Client: The target is ComE operon protein 2, with this sequence: MNRLNWKQYFIAQAHIVALRSTCTRLNVGAVIVKDNRLIATGYNGSVADGIHCTDEGCLEIDGHCVRTVHAEANALLQCAKFGVSTNNTVIYVTHFPCLHCTKQLIQAGVKKIYYSDDYRNNKIAEQLFMEANIPYEKIPLTDVEITVK

The starting minibinder is: SEVDANGNVIEFSRIPPDDNAVLDIQRALAKAGAENPGSRRTIDIEDQSDGYLDLTFRFTPVPEDEPEEDYVDFAELYAELEAEAANQ

Modelled complex:
């Protein structure tokens, strides 16, 4: 396959967004799409004007960094800040959503989840997506090679 | 643009350090794709000390496949993205 399809285009953009992440444990990027147009982005980072993990390290509770807002949440909040509806949208994210983000995505009216990599996938989150009739699909980045130097 | 030792077309873009960087990356990818149809893509990203991102796109020419409805038309996408940017 030599031509780039829309799934690969948007998952590649989620990976590029992840490069802006300020978390030292995991760089996550997300893009929200409607009608094949990118309407919002998010990466995991500290709250506005807060201390970044890259500056002082992660503040961990139970093995999770609690200083940062997750990429999916930041993408949804960007929609809220700019008055763009999240209903009937698709999200592309570099890693499977955590349980909290899963609940937010469902309530925001996101209709499909694409993710590139597994990351301690929560079985309850998978069940919640299935109960809500929201498909989720793993699409590894294959047609665009991204390297960071 | 340049051509590397393997015949790949090389395109460069420089992305400023701001919250809209993803939109700039999207436009750069669409432009590079419109100029290099039917190619496999590699994106090298270099994070600079001044906060800029230097993007290097490598395009390996491949035989054209028949069009499918799920493939990106980069020329059309780039034109639409330019029109959106003009409304800023």
């Amino acid at each position: 396959m030599n031509r780039l399809n829309w799934k690969q285009y948007f998952i590649a953009q989620a990976h590029i967004v992840a490069l802006r992440s300020t978390c030292t444990r995991l760089n996550v990027g997300a893009v929200i799409v409607k009608d094949n147009r990118l309407i919002a982005t998010g990466y995991n980072g500290s709250v506005a004007d807060g201390i970044h993990c890259t500056d002082e390290g992660c503040l961990e509770i139970d093995g999770h960094c609690v200083r940062t807002v997750h990429a999916e949440a930041n993408a949804l909040l960007q929609c809220a800040k700019f008055g763009v509806s999240t209903n009937n949208t698709v999200i592309y994210v570099t890693h499977f959503p955590c349980l909290h983000c899963t609940k937010q995505l469902i309530q925001a009216g996101v209709k499909k989840i694409y993710y590139s990599d597994d990351y301690r996938n929560n079985k309850i989150a998978e069940q919640l997506f299935m109960e809500a009739n929201i498909p989720y699909e793993k699409i590894p980045l294959t047609d665009v090679e991204i390297t960071v130097k | 643009s340049e051509v590397d030792a393997n015949g790949n077309v090389i395109e460069f873009s420089r992305i400023p350090p701001d919250d809209n960087a993803v939109l700039d990356i999207q436009r750069a990818l669409a432009k590079a794709g419109a100029e290099n149809p039917g190619s496999r893509r590699t994106i090298d990203i270099e994070d600079q000390s001044d906060g800029y991102l230097d993007l290097t796109f490598r395009f390996t020419p491949v035989p054209e496949d028949e069009p499918e409805e799920d493939y990106v038309d980069f020329a059309e996408l780039y034109a639409e993205l330019e029109a959106e940017a003009a409304n800023q």

Consultant: Every structure and binding outcome here is a prediction, untested by experiment.

Client: What happens with Glu46Gln and Tyr71Trp in the binder?

Consultant: Computed binding stays about level, so the start remains the running best. Glu46, on strand 3, only grazes target Lys149, while loop residue Tyr71 rests against target Arg3, Leu4 and Asn5. The variant has no reliable pose, so its contacts are unknown.

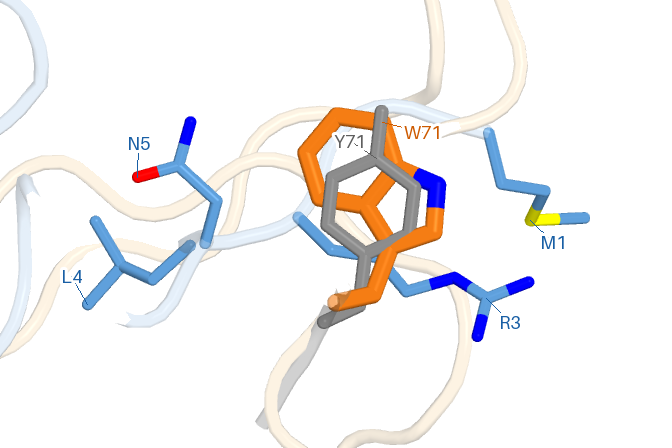
Tyr71Trp beside target Arg3, Leu4 and Asn5, with the old side chain gray, the new one orange and target residues blue. In every panel, a dashed line is a polar contact in that particular model; the text follows the consensus of the predictions, so the two can differ.

Client: What about Ile43Val and Asp44Trp, both on strand 3?

Consultant: This variant is predicted to bind worse. Ile43 pairs its backbone with the target's C-terminal strand and touches Val144 there, while Asp44 hydrogen-bonds to target Thr147 and forms a salt bridge with Lys149. Valine is smaller and tryptophan uncharged, but without a trustworthy pose the cause stays open.

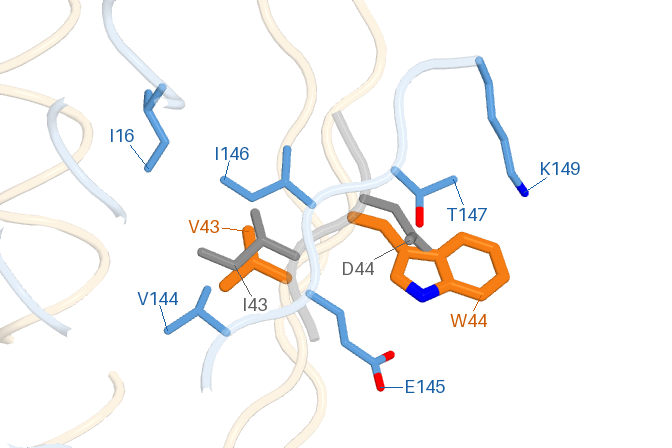
Ile43Val and Asp44Trp with target Val144, Thr147 and Lys149.

Client: And Ile43Lys with Glu68Met?

Consultant: Computed binding goes down. Loop residue Glu68 has no lasting target contact, so suspicion falls on lysine bringing a charge near the target's hydrophobic Val144. The new pose is too uncertain to confirm that.

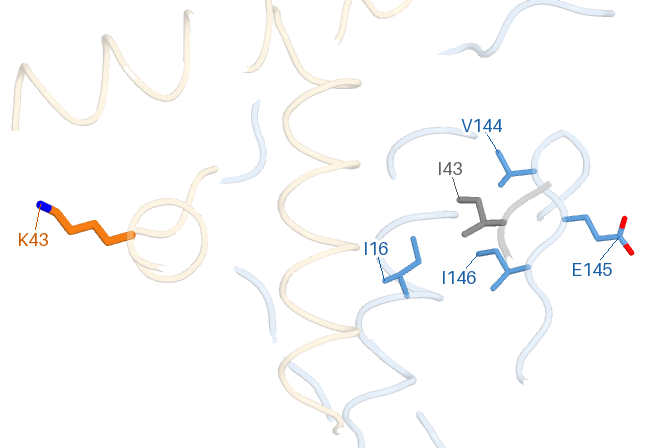
Ile43Lys laid onto the earlier design's pose, near target Ile16, Val144 and Ile146.

Client: How do Pro17Leu and Arg41Pro fare?

Consultant: Computed binding goes up sharply, making this the running best. Loop residue Leu17 reaches target Arg20, where proline had no stable contact. On strand 3, Pro41 still touches target Leu4 but, lacking an amide hydrogen, gives up the backbone bond to target Glu145. Neighbouring Arg40 gains contacts with target Met1, Asn2 and Gln8. Added packing and a stiffer strand may both contribute.

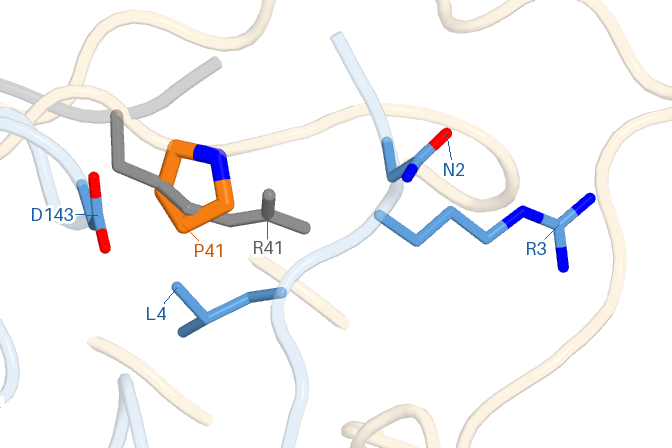
Arg41Pro near target Asn2, Arg3, Leu4 and Asp143.

Client: Carrying those forward, what do Thr42Ile and Ile43Leu do?

Consultant: They are expected to reduce affinity greatly. Ile42 still touches target Glu145 but lacks the hydroxyl that hydrogen-bonded to it. Leu43 keeps the backbone pairing and the contact with target Ile146. The lost bond and leucine's weaker preference for strands are plausible causes.

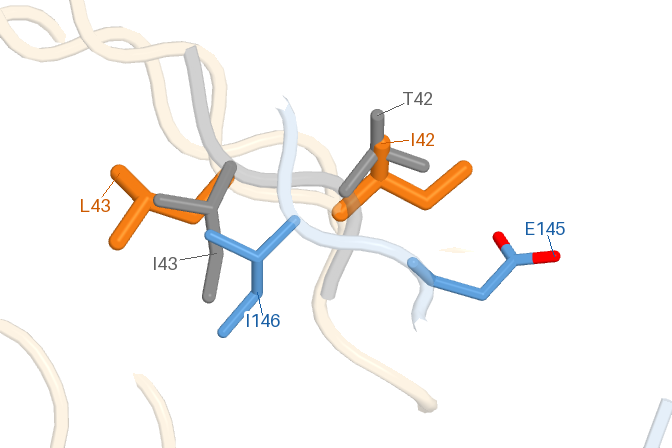
Thr42Ile and Ile43Leu beside target Glu145 and Ile146.

Client: What about the loop changes Asp19Arg and Asp70Gln?

Consultant: Predicted binding hardly moves, and neither is kept. Arg19 loses aspartate's salt bridge to target Arg20, perhaps offset by a new one between binder Arg40 and target Glu145. Position 70 holds target Trp6 through its backbone, which glutamine does too.

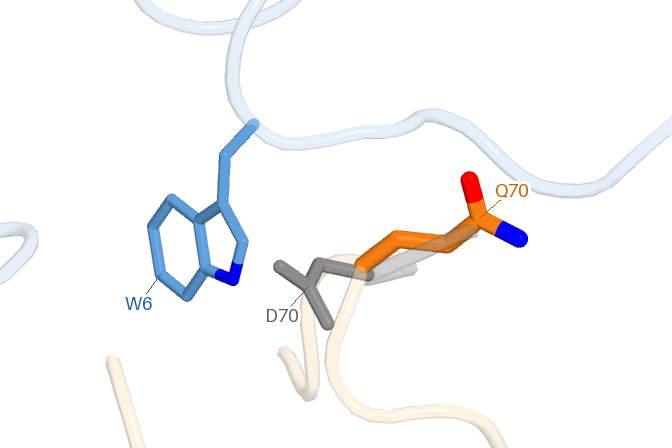
Asp70Gln next to target Trp6.

Client: And Arg40Phe with Leu53Met?

Consultant: That pair is expected to hurt. On strand 3, Phe40 lies against the target's N-terminal segment but cannot make arginine's hydrogen bonds to target Asn2, Gln8 and Asp143, which may matter in this pose. On strand 4, either residue at 53 only brushes target Leu19.

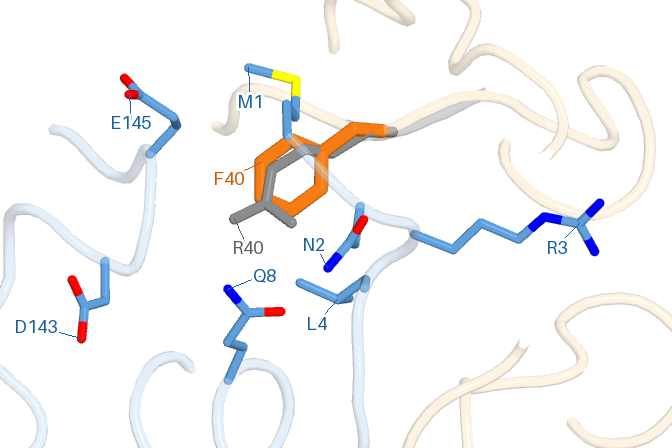
Arg40Phe among target Met1, Asn2, Gln8 and Asp143.

Client: What comes of Ile45Tyr and Asp70Phe?

Consultant: The variant is predicted to bind far worse. Both positions keep their backbone bonds, and Tyr45 on strand 3 reaches beyond target Ile16 to Leu19, Ile146 and Val148. A bulky ring with a polar tip may fit that hydrophobic patch poorly despite touching more of it. Binder Thr42 also loses its bond to target Glu145.

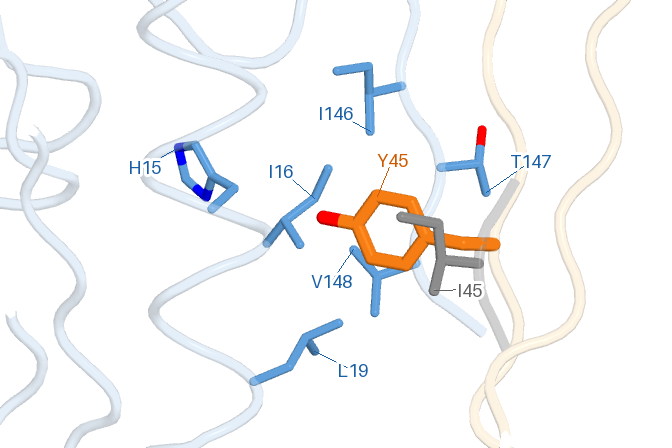
Ile45Tyr with target Ile16, Leu19, Ile146 and Val148.

Client: How about Val62Asn with Tyr71Trp?

Consultant: Computed binding drops. Loop residue Val62 covers target Met1, Asn2 and Arg3, whereas asparagine reaches only Arg3. Trp71 adds target Leu4, but binder Arg40 loses its hydrogen bonds. Since Tyr71Trp appeared earlier in a neutral pair, Asn62 is the likelier cause.

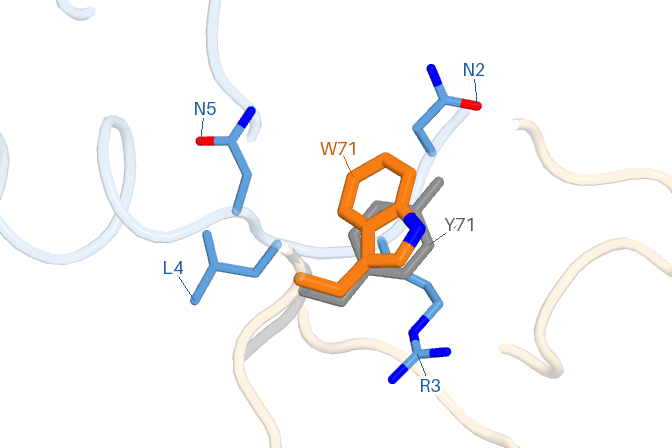
Tyr71Trp beside target Asn2, Arg3, Leu4 and Asn5.

Client: What do Ile25Phe and Asp44Arg give?

Consultant: They are expected to enhance affinity, and this becomes the running best. On helix 1, the larger Phe25 spans target Gln13 as well as Ile16. Arg44 loses aspartate's hydrogen bond to target Thr147. The pose also shifts, and strand 3 pairs with the target in a register displaced by two residues. The gain may reflect this rearrangement, so neither change earns sole credit.

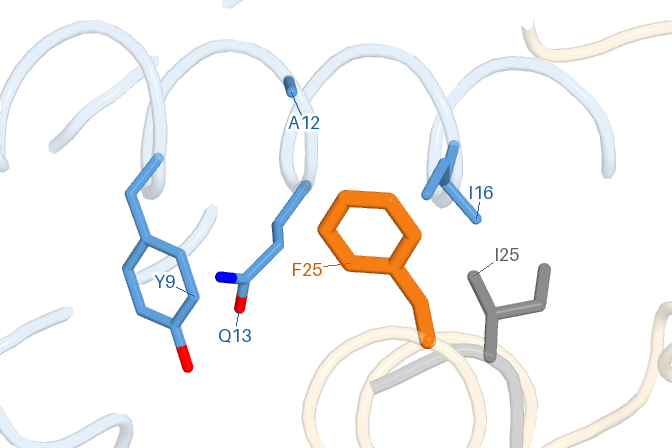
Ile25Phe near target Tyr9, Ala12, Gln13 and Ile16.

Client: From there, what about Arg44Ser and Pro67Glu?

Consultant: Computed binding is essentially unchanged, so the running best stands. Arg44 only skims the target strand, as does serine, and loop position 67 loses a marginal contact with target Arg3. Neither side chain seems to contribute much.

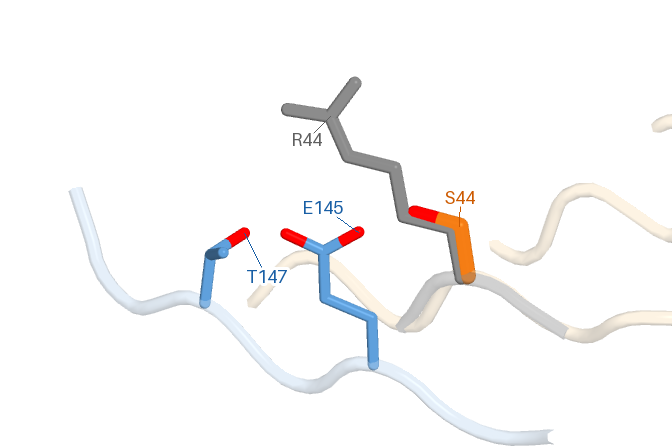
Arg44Ser beside target Glu145 and Thr147.

Client: And Asp19Tyr with Glu80Tyr?

Consultant: The variant is predicted to bind about as well, and is not kept. Salt bridges to target Arg20 and Arg37 both go, although Tyr80 on helix 2 now leans against Arg37. Either that packing compensates or the bridges are worth little.

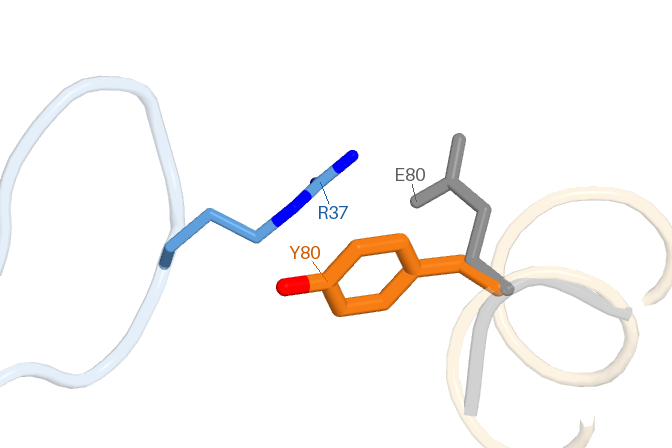
Glu80Tyr next to target Arg37.

Client: What happens with Phe25Ile and Arg40Ala?

Consultant: Predicted affinity holds steady, leaving the running best in place. Ile25 keeps target Ile16 but loses Gln13, and Ala40 touches target Arg3 as arginine did. In the shifted pose Arg40 has no hydrogen bonds to the target to lose, which may explain its tolerance. Phe25 also looks dispensable, at least alongside Ala40.

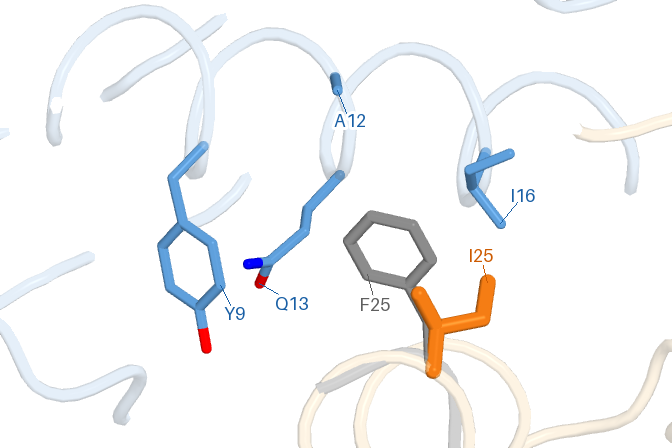
Phe25Ile with target Tyr9, Ala12, Gln13 and Ile16.

Client: How do the helix changes Leu29Ile and Phe74Tyr fare?

Consultant: They are expected to reduce affinity. Ile29 still meets target Tyr9, but Tyr74 only grazes target Leu4, where phenylalanine sat against both Asn2 and Leu4. The added hydroxyl may spoil that fit, though isoleucine also suits helices less well than leucine.

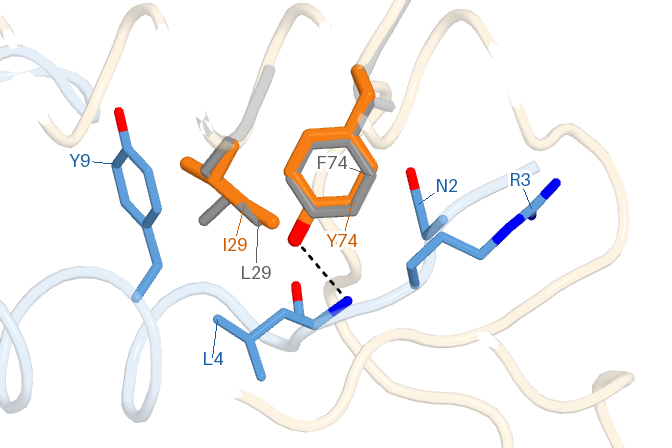
Leu29Ile and Phe74Tyr near target Asn2, Leu4 and Tyr9.

Client: What about Asp47Leu with Pro67Glu?

Consultant: Computed binding stays much the same, and neither is carried forward. Leu47 on strand 3 keeps the backbone bonds to target Thr147 and Lys149. It gains target Leu19 while binder Leu53 loses it, possibly an even trade. Glu67 makes no lasting contact.

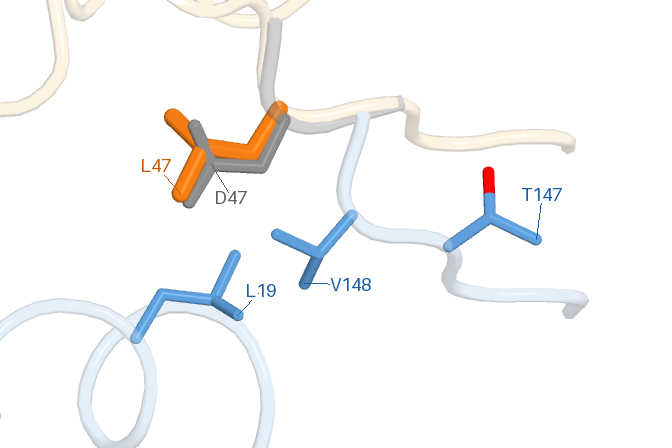
Asp47Leu beside target Leu19, Thr147 and Val148.

Client: And Leu23Met with Leu53Arg?

Consultant: This one is predicted to bind worse. Position 23 on helix 1 loses only a faint contact with target Leu38. Arg53 still lies against target Leu19, but puts a charge by a hydrophobic side chain, a plausible penalty. Binder Ser49 also loses its bond to target Lys149.

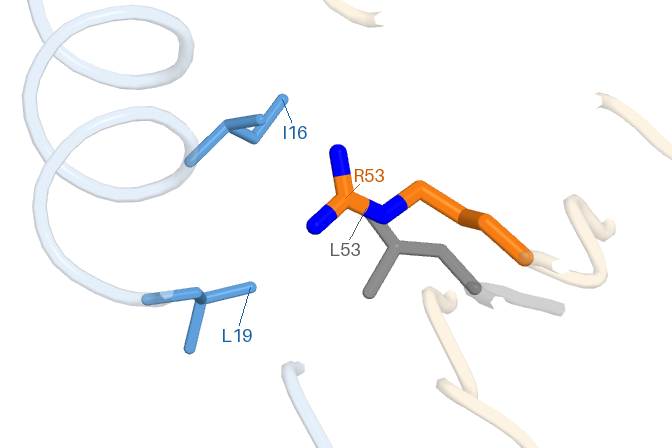
Leu53Arg near target Ile16 and Leu19.

Client: What do Asp18Leu and Glu46Ala do?

Consultant: They are expected to make little difference, so the running best stays. Loop position 18 merely brushes target Arg20 before and after, and position 46 remains at the fringe of target Thr147, so apparently little is at stake.

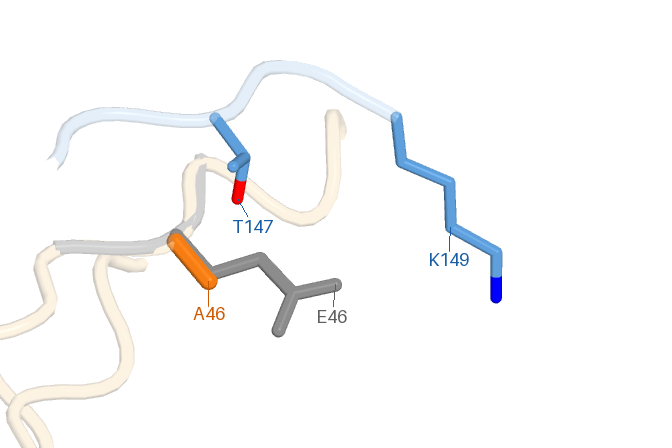
Glu46Ala with target Thr147 and Lys149.

Client: How about Pro41Arg and Gln48Asn?

Consultant: Computed binding goes down. Arg41 touches target Leu4 as proline does, and loop position 48 still grazes target Lys149, so the local contacts don't explain it. Elsewhere, binder Gly33 and Val62 lose their hold on target Asn2 and Arg3. That fits a shaping role for proline, though the change is never isolated.

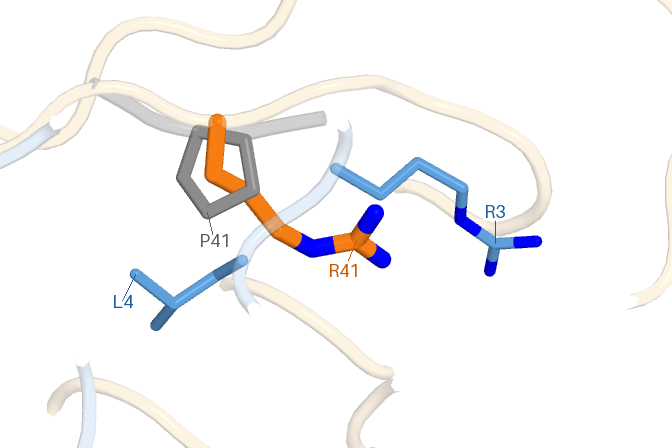
Pro41Arg beside target Arg3 and Leu4.

Client: Which design ranks highest overall?

Consultant: The one carrying Pro17Leu, Ile25Phe, Arg41Pro and Asp44Arg, which is predicted to bind far better than the start: SEVDANGNVIEFSRIPLDDNAVLDFQRALAKAGAENPGSRPTIRIEDQSDGYLDLTFRFTPVPEDEPEEDYVDFAELYAELEAEAANQ

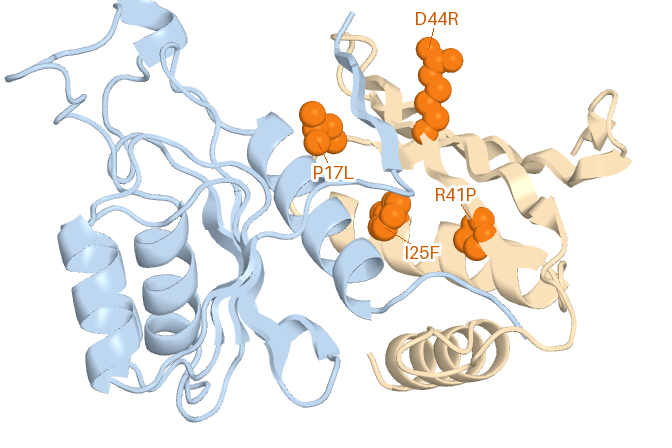
The final complex, with the target pale blue, the binder pale orange and the side chains that differ from the start as orange spheres.

Client: So what does this target want from a binder?

Consultant: The predictions favor a binder strand paired with the target's C-terminal strand through the backbones of positions 43, 45 and 47. Along it they prefer Pro41, Thr42 and isoleucine at 43 and 45. Against the target's helix from Tyr9 to Arg20, they favor hydrophobic side chains: leucine at binder positions 17, 29 and 53, and phenylalanine or isoleucine at 25. The target's N-terminal segment is held by binder Val62, an aromatic ring at 71, Phe74 and backbone bonds from 70 and 72.

Because the changes come in pairs, these preferences are inferences. The predictions argue against positive charge at 43 or 53, tyrosine at 45, and added polarity at 62 or 74. Even conservative replacements of Ile43 appear only in lower-ranked variants, whereas peripheral binder positions 18, 19, 46, 67 and 80 tolerate the changes tried.